Scientist: How does the starting design, a 92-residue minibinder, sit on its target, a PaaI family thioesterase?

Target: MLHRQVPLLDTLGIEPIEAHKGVARLRMTVDERHLRTLGMLHGGVTATLLDTALGYAVTSLAAEGFHAVTAQLNVNFTRPVSRGEVLEATGLVLHSGSQTAVASGEVRNADGKLIATATGTFLYLRLS

Starting design: SDEAAAEALVEFILQFLRNFNARIENADAEQARRDYEEMMREFMREFRERAGDDEEAREELERIVEYFRDQFERMLEVKERRERREAEEAAQ

Backbone model:
């Protein structure tokens, strides 16, 4: 289910919408706290949004008592983003093994244009 | 080996994702519908060829197909909205 105790998501305004069956969807509206110089979205924020989407997707398949930890994230940035744009991120698990998972993700704006893509590898770790 | 087969399947899906985005994003709504149906039929055939057709493979295929269907529906809604707006502006 969606996680409510993730301070970084609150800090950035990342809203989890759904996560189930190896798929996740999140939303974020770009505002002043996300910008770099010249008024464009900071690439690190985009990467955080993607990492979160992939991680939620992977966690939705995790066995009871396990969570997903990012081992590798590769991001390709394809389009700049300005203040006020609404972004939607999706994650899709491509393969889930006993100890690891591979996922892909995308970020799109309100016009459906691709902002960035990612692939990642995750480790299933027992919750302590 | 099982690891090699899993890696090949992942690469197949990743290549399909790239093709799907390129083809659907650049098409108008009518073309996108035709392309989507064609691409999904081929994806399902090729997925089964690589992953098999046991219960686990069928479940995996179903969740991935559901993802593409949901993504396509959202993309199509955006395209149709844009086309309506453009048609209204052209009629002025």

Colleague: Its first and third helices lie across the target's strands, reaching from a hydrophobic patch around L92 and L94 to the charged E106 and R108. All structures and effects on binding here are computed predictions, not laboratory measurements. Each design is compared with the baseline, the best so far.

Scientist: What does A6Q+L17S+E25Y do? In helix 1, A6 rests on target H95, L17 grazes target L94, S104 and E106, and E25 bonds to target R108 and the L114 backbone.

Colleague: It is predicted to be very harmful. No reliable pose emerges, so contacts cannot tell us which change is responsible.

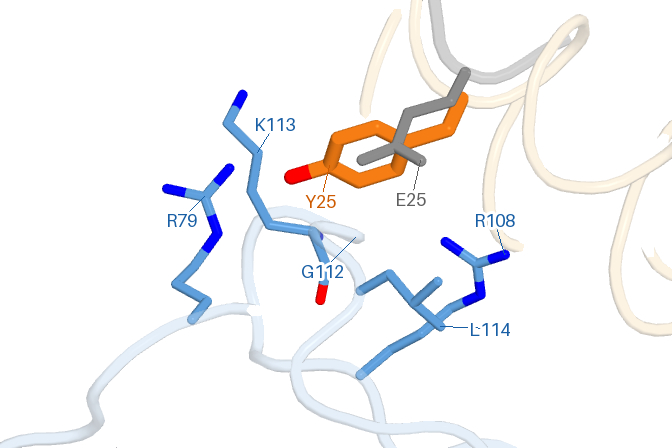
E25Y overlaid on the baseline pose, with the old side chain gray, the new one orange, and target residues including R108 and L114 blue. Only one of the repeated predictions is pictured each time, with dashes for its possible hydrogen bonds; the text counts only contacts that most of the models share.

Scientist: And L14A? That leucine lies against target L94 and T119.

Colleague: The prediction is that it is harmful. Alanine makes no lasting contact, and binder R82 loses its hydrogen bond to the target's D111 backbone. A methyl group is probably too short to reach the patch.

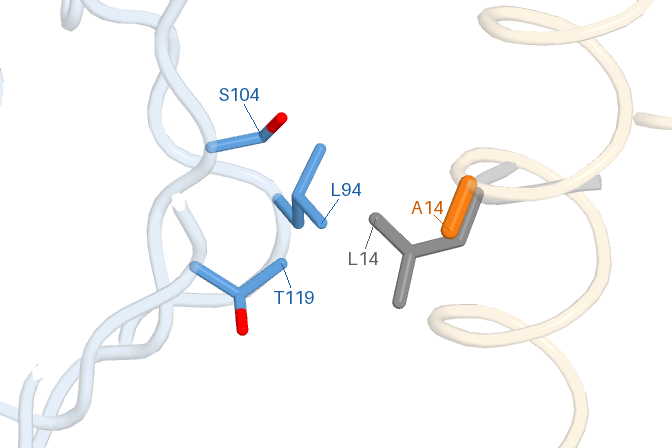
L14A beside target L94, S104 and T119.

Scientist: What about V10I+N21H+R63D? V10 touches target L94, and N21 hydrogen-bonds to target E106 and R108. In helix 3, R63 lies against target K21 and bonds to the V93 backbone.

Colleague: Together they are predicted to be very harmful, leaving the binder's placement uncertain. Aspartate cannot donate hydrogen bonds as arginine does, which may contribute.

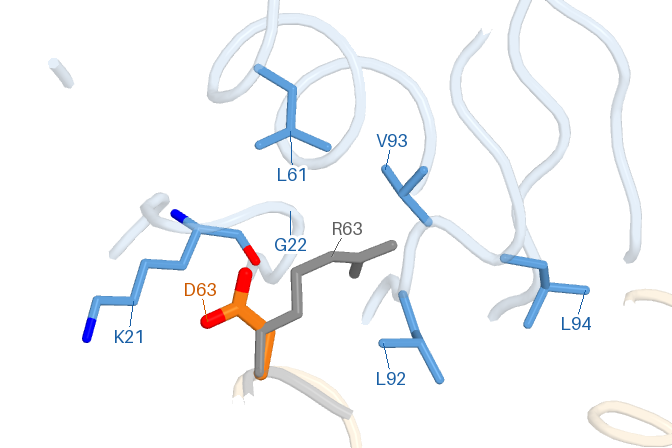
R63D overlaid on the baseline pose near target K21, L92 and V93.

Scientist: Binder R74 forms a salt bridge with target E18 but also presses against the like-charged target R25. How does R74N fare?

Colleague: It is predicted to be strongly harmful. Asparagine keeps no stable contact, suggesting that arginine's reach and charge pairing outweigh the repulsion.

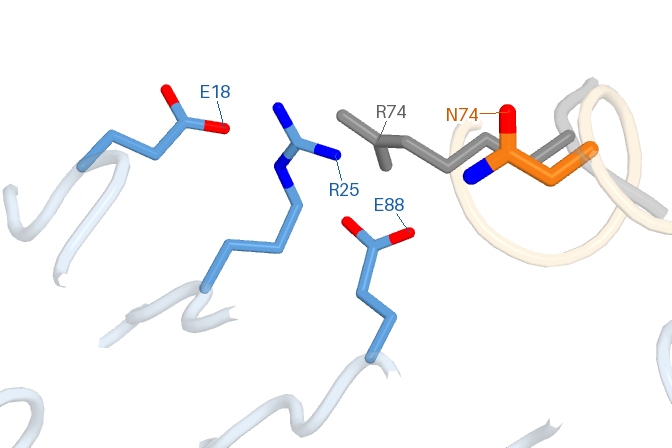
R74N with target E18, R25 and E88.

Scientist: And E25D+R63M+Q71R? E25 pairs with target R108, R63 holds the target's V93 backbone, and Q71 hydrogen-bonds to target E106.

Colleague: This design is predicted to be very harmful. D25 keeps the salt bridge, but M63 touches only target K21. R71 pairs with target E106 while approaching R108, which loses contact with binder M75. The missing backbone bond and the repulsion could both matter.

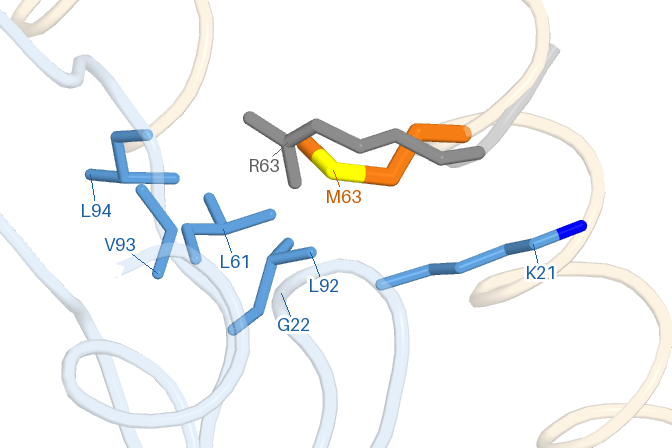
R63M near target K21, L92 and V93.

Scientist: What of I13L+R63V+M75E? I13 sits on target L94, R63 on target K21 and V93, and M75 on target R108.

Colleague: They are predicted to be very harmful as a set. Without a dependable pose, the cause stays open.

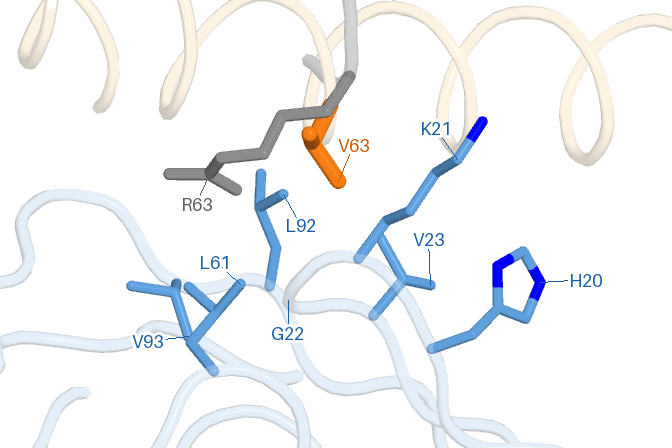
R63V overlaid on the baseline pose near target K21, V23 and V93.

Scientist: Farther along helix 3, V78 meets D111 in a target loop. What happens with V78A?

Colleague: It is predicted to be helpful and becomes the baseline. Alanine still touches D111, and binder R85 gains a salt bridge to it. The smaller side chain may let the helix settle against the loop.

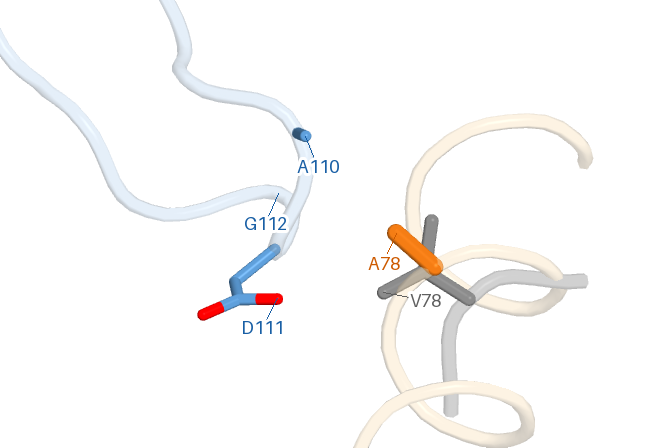
V78A beside target A110, D111 and G112.

Scientist: And A78D, replacing the alanine that now rests on target D111?

Colleague: That is predicted to be harmful, so A78 stays. Aspartate touches target D111 and G112 and bonds to the G112 backbone, while binder Q71 loses a hydrogen bond to target T90. Putting two acids together probably costs more than the new bond returns.

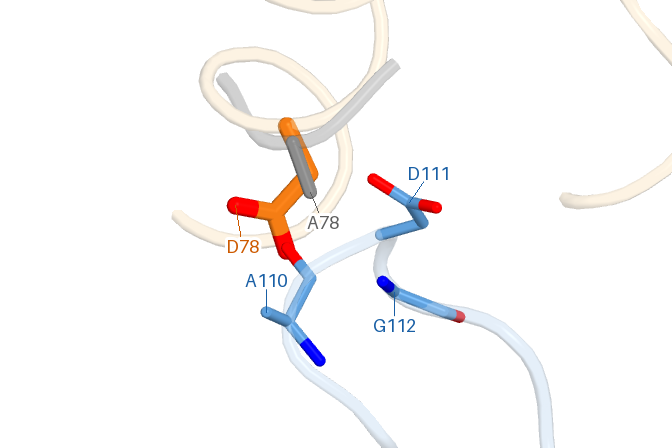
A78D beside target A110, D111 and G112.

Scientist: How about E25D+E60L+M75Q? In this baseline, E25 pairs with target R79 and touches K113, E60 skims target V93 and L94, and M75 leans on target R108.

Colleague: The combination is predicted to be helpful, and all three carry forward. D25 forms a salt bridge with target R108, Q75 hydrogen-bonds to it, and L60 covers target L94. Binder R63 shifts its packing from target K21 to G22, V23 and L92. Each new side chain seems suited to its neighbors, though none can be credited alone.

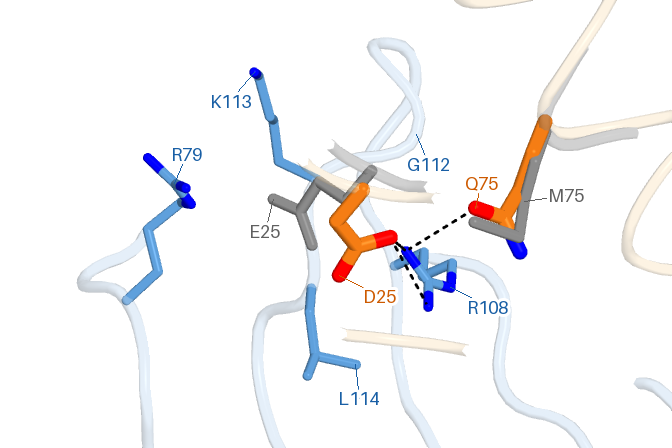
E25D+M75Q with target R79, R108 and K113.

Scientist: What comes of V10I+L17Q+E66R? V10 contacts target L94, L17 only brushes target S104, and E66 has no regular partner.

Colleague: This is predicted to be helpful, giving a new baseline. I10 spans target L94, H95 and V102, Q17 hydrogen-bonds to target S104, and R66 grazes target H20 and K21. Fuller packing and a polar partner for the serine may share the benefit. V10I also appears in an earlier losing design, so a group's outcome need not apply to each member.

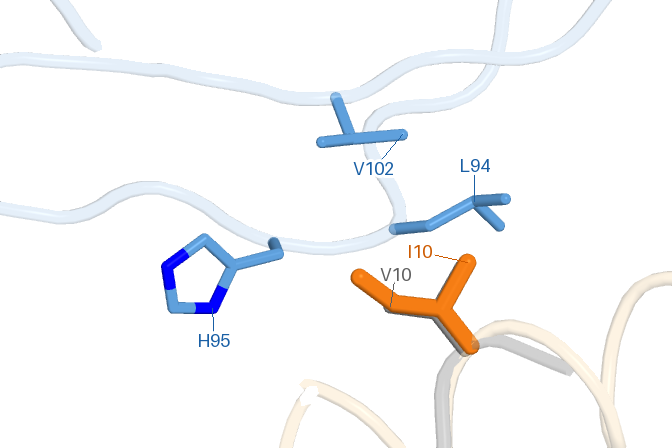
V10I with target L94, H95 and V102.

Scientist: And L14F+L60A+R81N? L14 and L60 both meet target L94, L14 also meets T119, and R81 bonds to the target's A110 backbone.

Colleague: These are predicted to be harmful together. F14 adds contact with target S104, but A60 and N81 lose their partners, and binder I10 leaves L94. Thinner coverage of that leucine is a plausible cause.

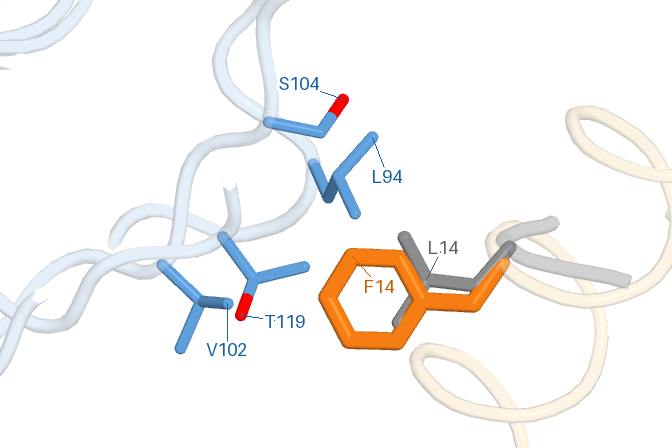
L14F among target L94, V102, S104 and T119.

Scientist: What about L60M+Y67F+Q71M? L60 covers target L94, Y67 lies over target V23, T90 and L92 with a hydrogen bond to T90, and Q71 bonds to target E106.

Colleague: The design is predicted to be very harmful. F67 retains the packing without the hydrogen bond, and both methionines make only glancing contact. Binder R63 also loses a bond to the target's K21 backbone. Similar bulk apparently cannot replace the polar groups, although looser packing at L94 may matter too.

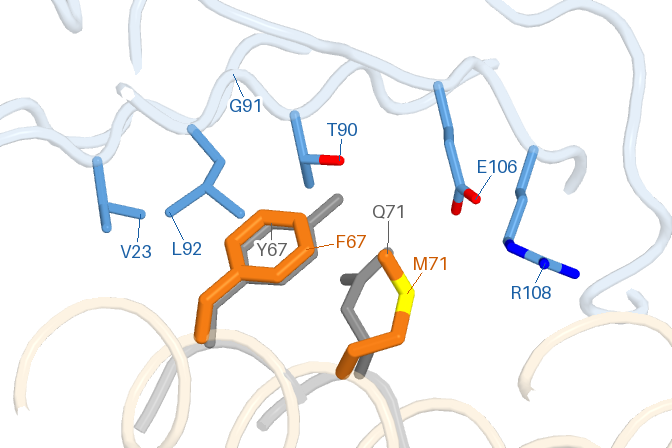
Y67F+Q71M with target V23, T90, L92 and E106.

Scientist: Binder I10, L14 and L60 all surround target L94. How does I10L+L14V+L60F do?

Colleague: Though all remain hydrophobic, it is predicted to be very harmful. L10 and F60 still touch L94, but V14 hardly reaches it, binder I13 loses it, and L10 misses target H95. This patch probably depends on side-chain shape.

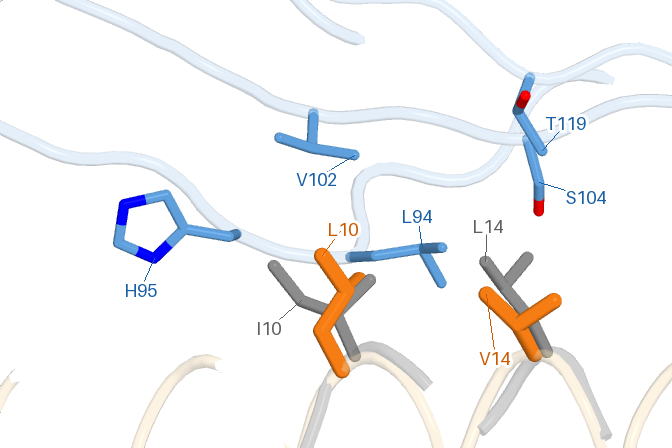
I10L+L14V with target L94, H95, V102 and T119.

Scientist: Q75 lies against target R108 and hydrogen-bonds to it. What if Q75M restores the original residue?

Colleague: It is predicted to be harmless, with about the same result, and the baseline keeps Q75. Methionine still rests against R108, so the hydrogen bond seems to add little.

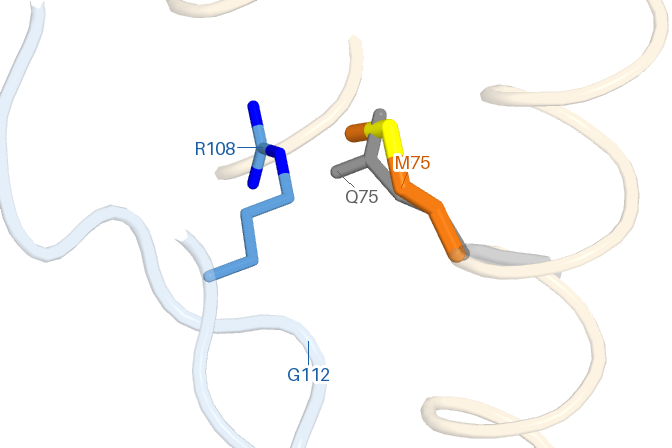
Q75M beside target R108 and G112.

Scientist: And D25H+R63Q+Q71R? D25 pairs with target R108, R63 bonds to the target backbone at K21 and V93, and Q71 bonds to target E106.

Colleague: That is predicted to be severely harmful. H25 loses the salt bridge, Q63 loses both backbone bonds, and binder L60 leaves target L94. R71 again pairs with target E106 close to the positive R108, which apparently does not make up for those losses.

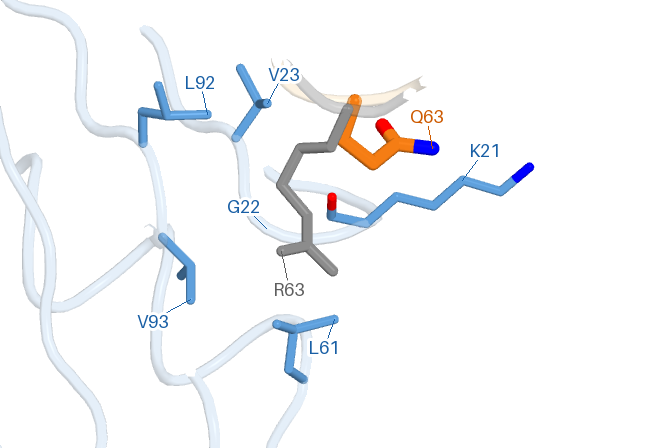
R63Q near target K21, G22, V23 and V93.

Scientist: What does N21V do? The asparagine hydrogen-bonds to both target E106 and R108.

Colleague: By itself it is predicted to be very harmful, and no trustworthy pose remains. Valine's side chain cannot form either bond, suggesting that the amide is an anchor.

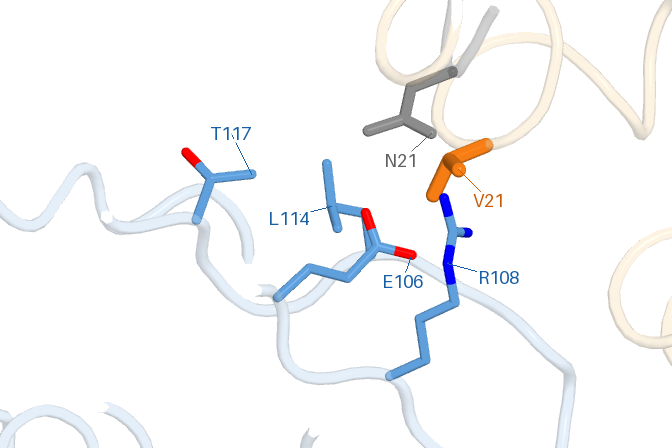
N21V overlaid on the baseline pose near target E106 and R108.

Scientist: Which design is best overall?

Colleague: The one carrying V10I+L17Q+E25D+E60L+E66R+M75Q+V78A. It is predicted to be far better than the start, with a confidently modelled interface.

Its sequence: SDEAAAEALIEFILQFQRNFNARIDNADAEQARRDYEEMMREFMREFRERAGDDEEARELLERIVRYFRDQFERQLEAKERRERREAEEAAQ

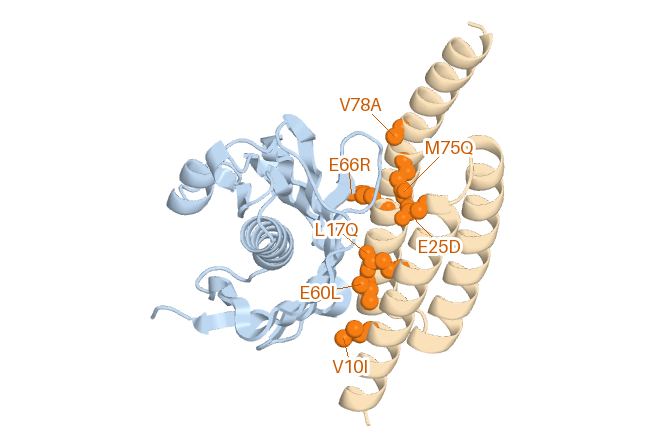
The final complex, with the target pale blue, the binder pale orange, and side chains that differ from the start as orange spheres.

Scientist: So what does this target want from a binder?

Colleague: The predictions favor closely fitted aliphatic side chains around target L94, supplied by binder I10, I13, L14 and L60. Around target S104, E106 and R108, they favor amides at binder positions 17, 21 and 71 and an acid at 25, while 75 accepts glutamine or methionine. Helix 3 does best with R63 reaching the target backbone, Y67 offering both ring and hydroxyl, arginine at 74, and a small alanine at 78.

Single changes support L14, N21, R74 and A78 most directly; the other preferences rest mostly on combinations. The predictions argue against shortening L14 or R74, removing the amide at 21, or placing an acid against target D111. Every design replacing R63 also fares much worse, though always alongside other changes.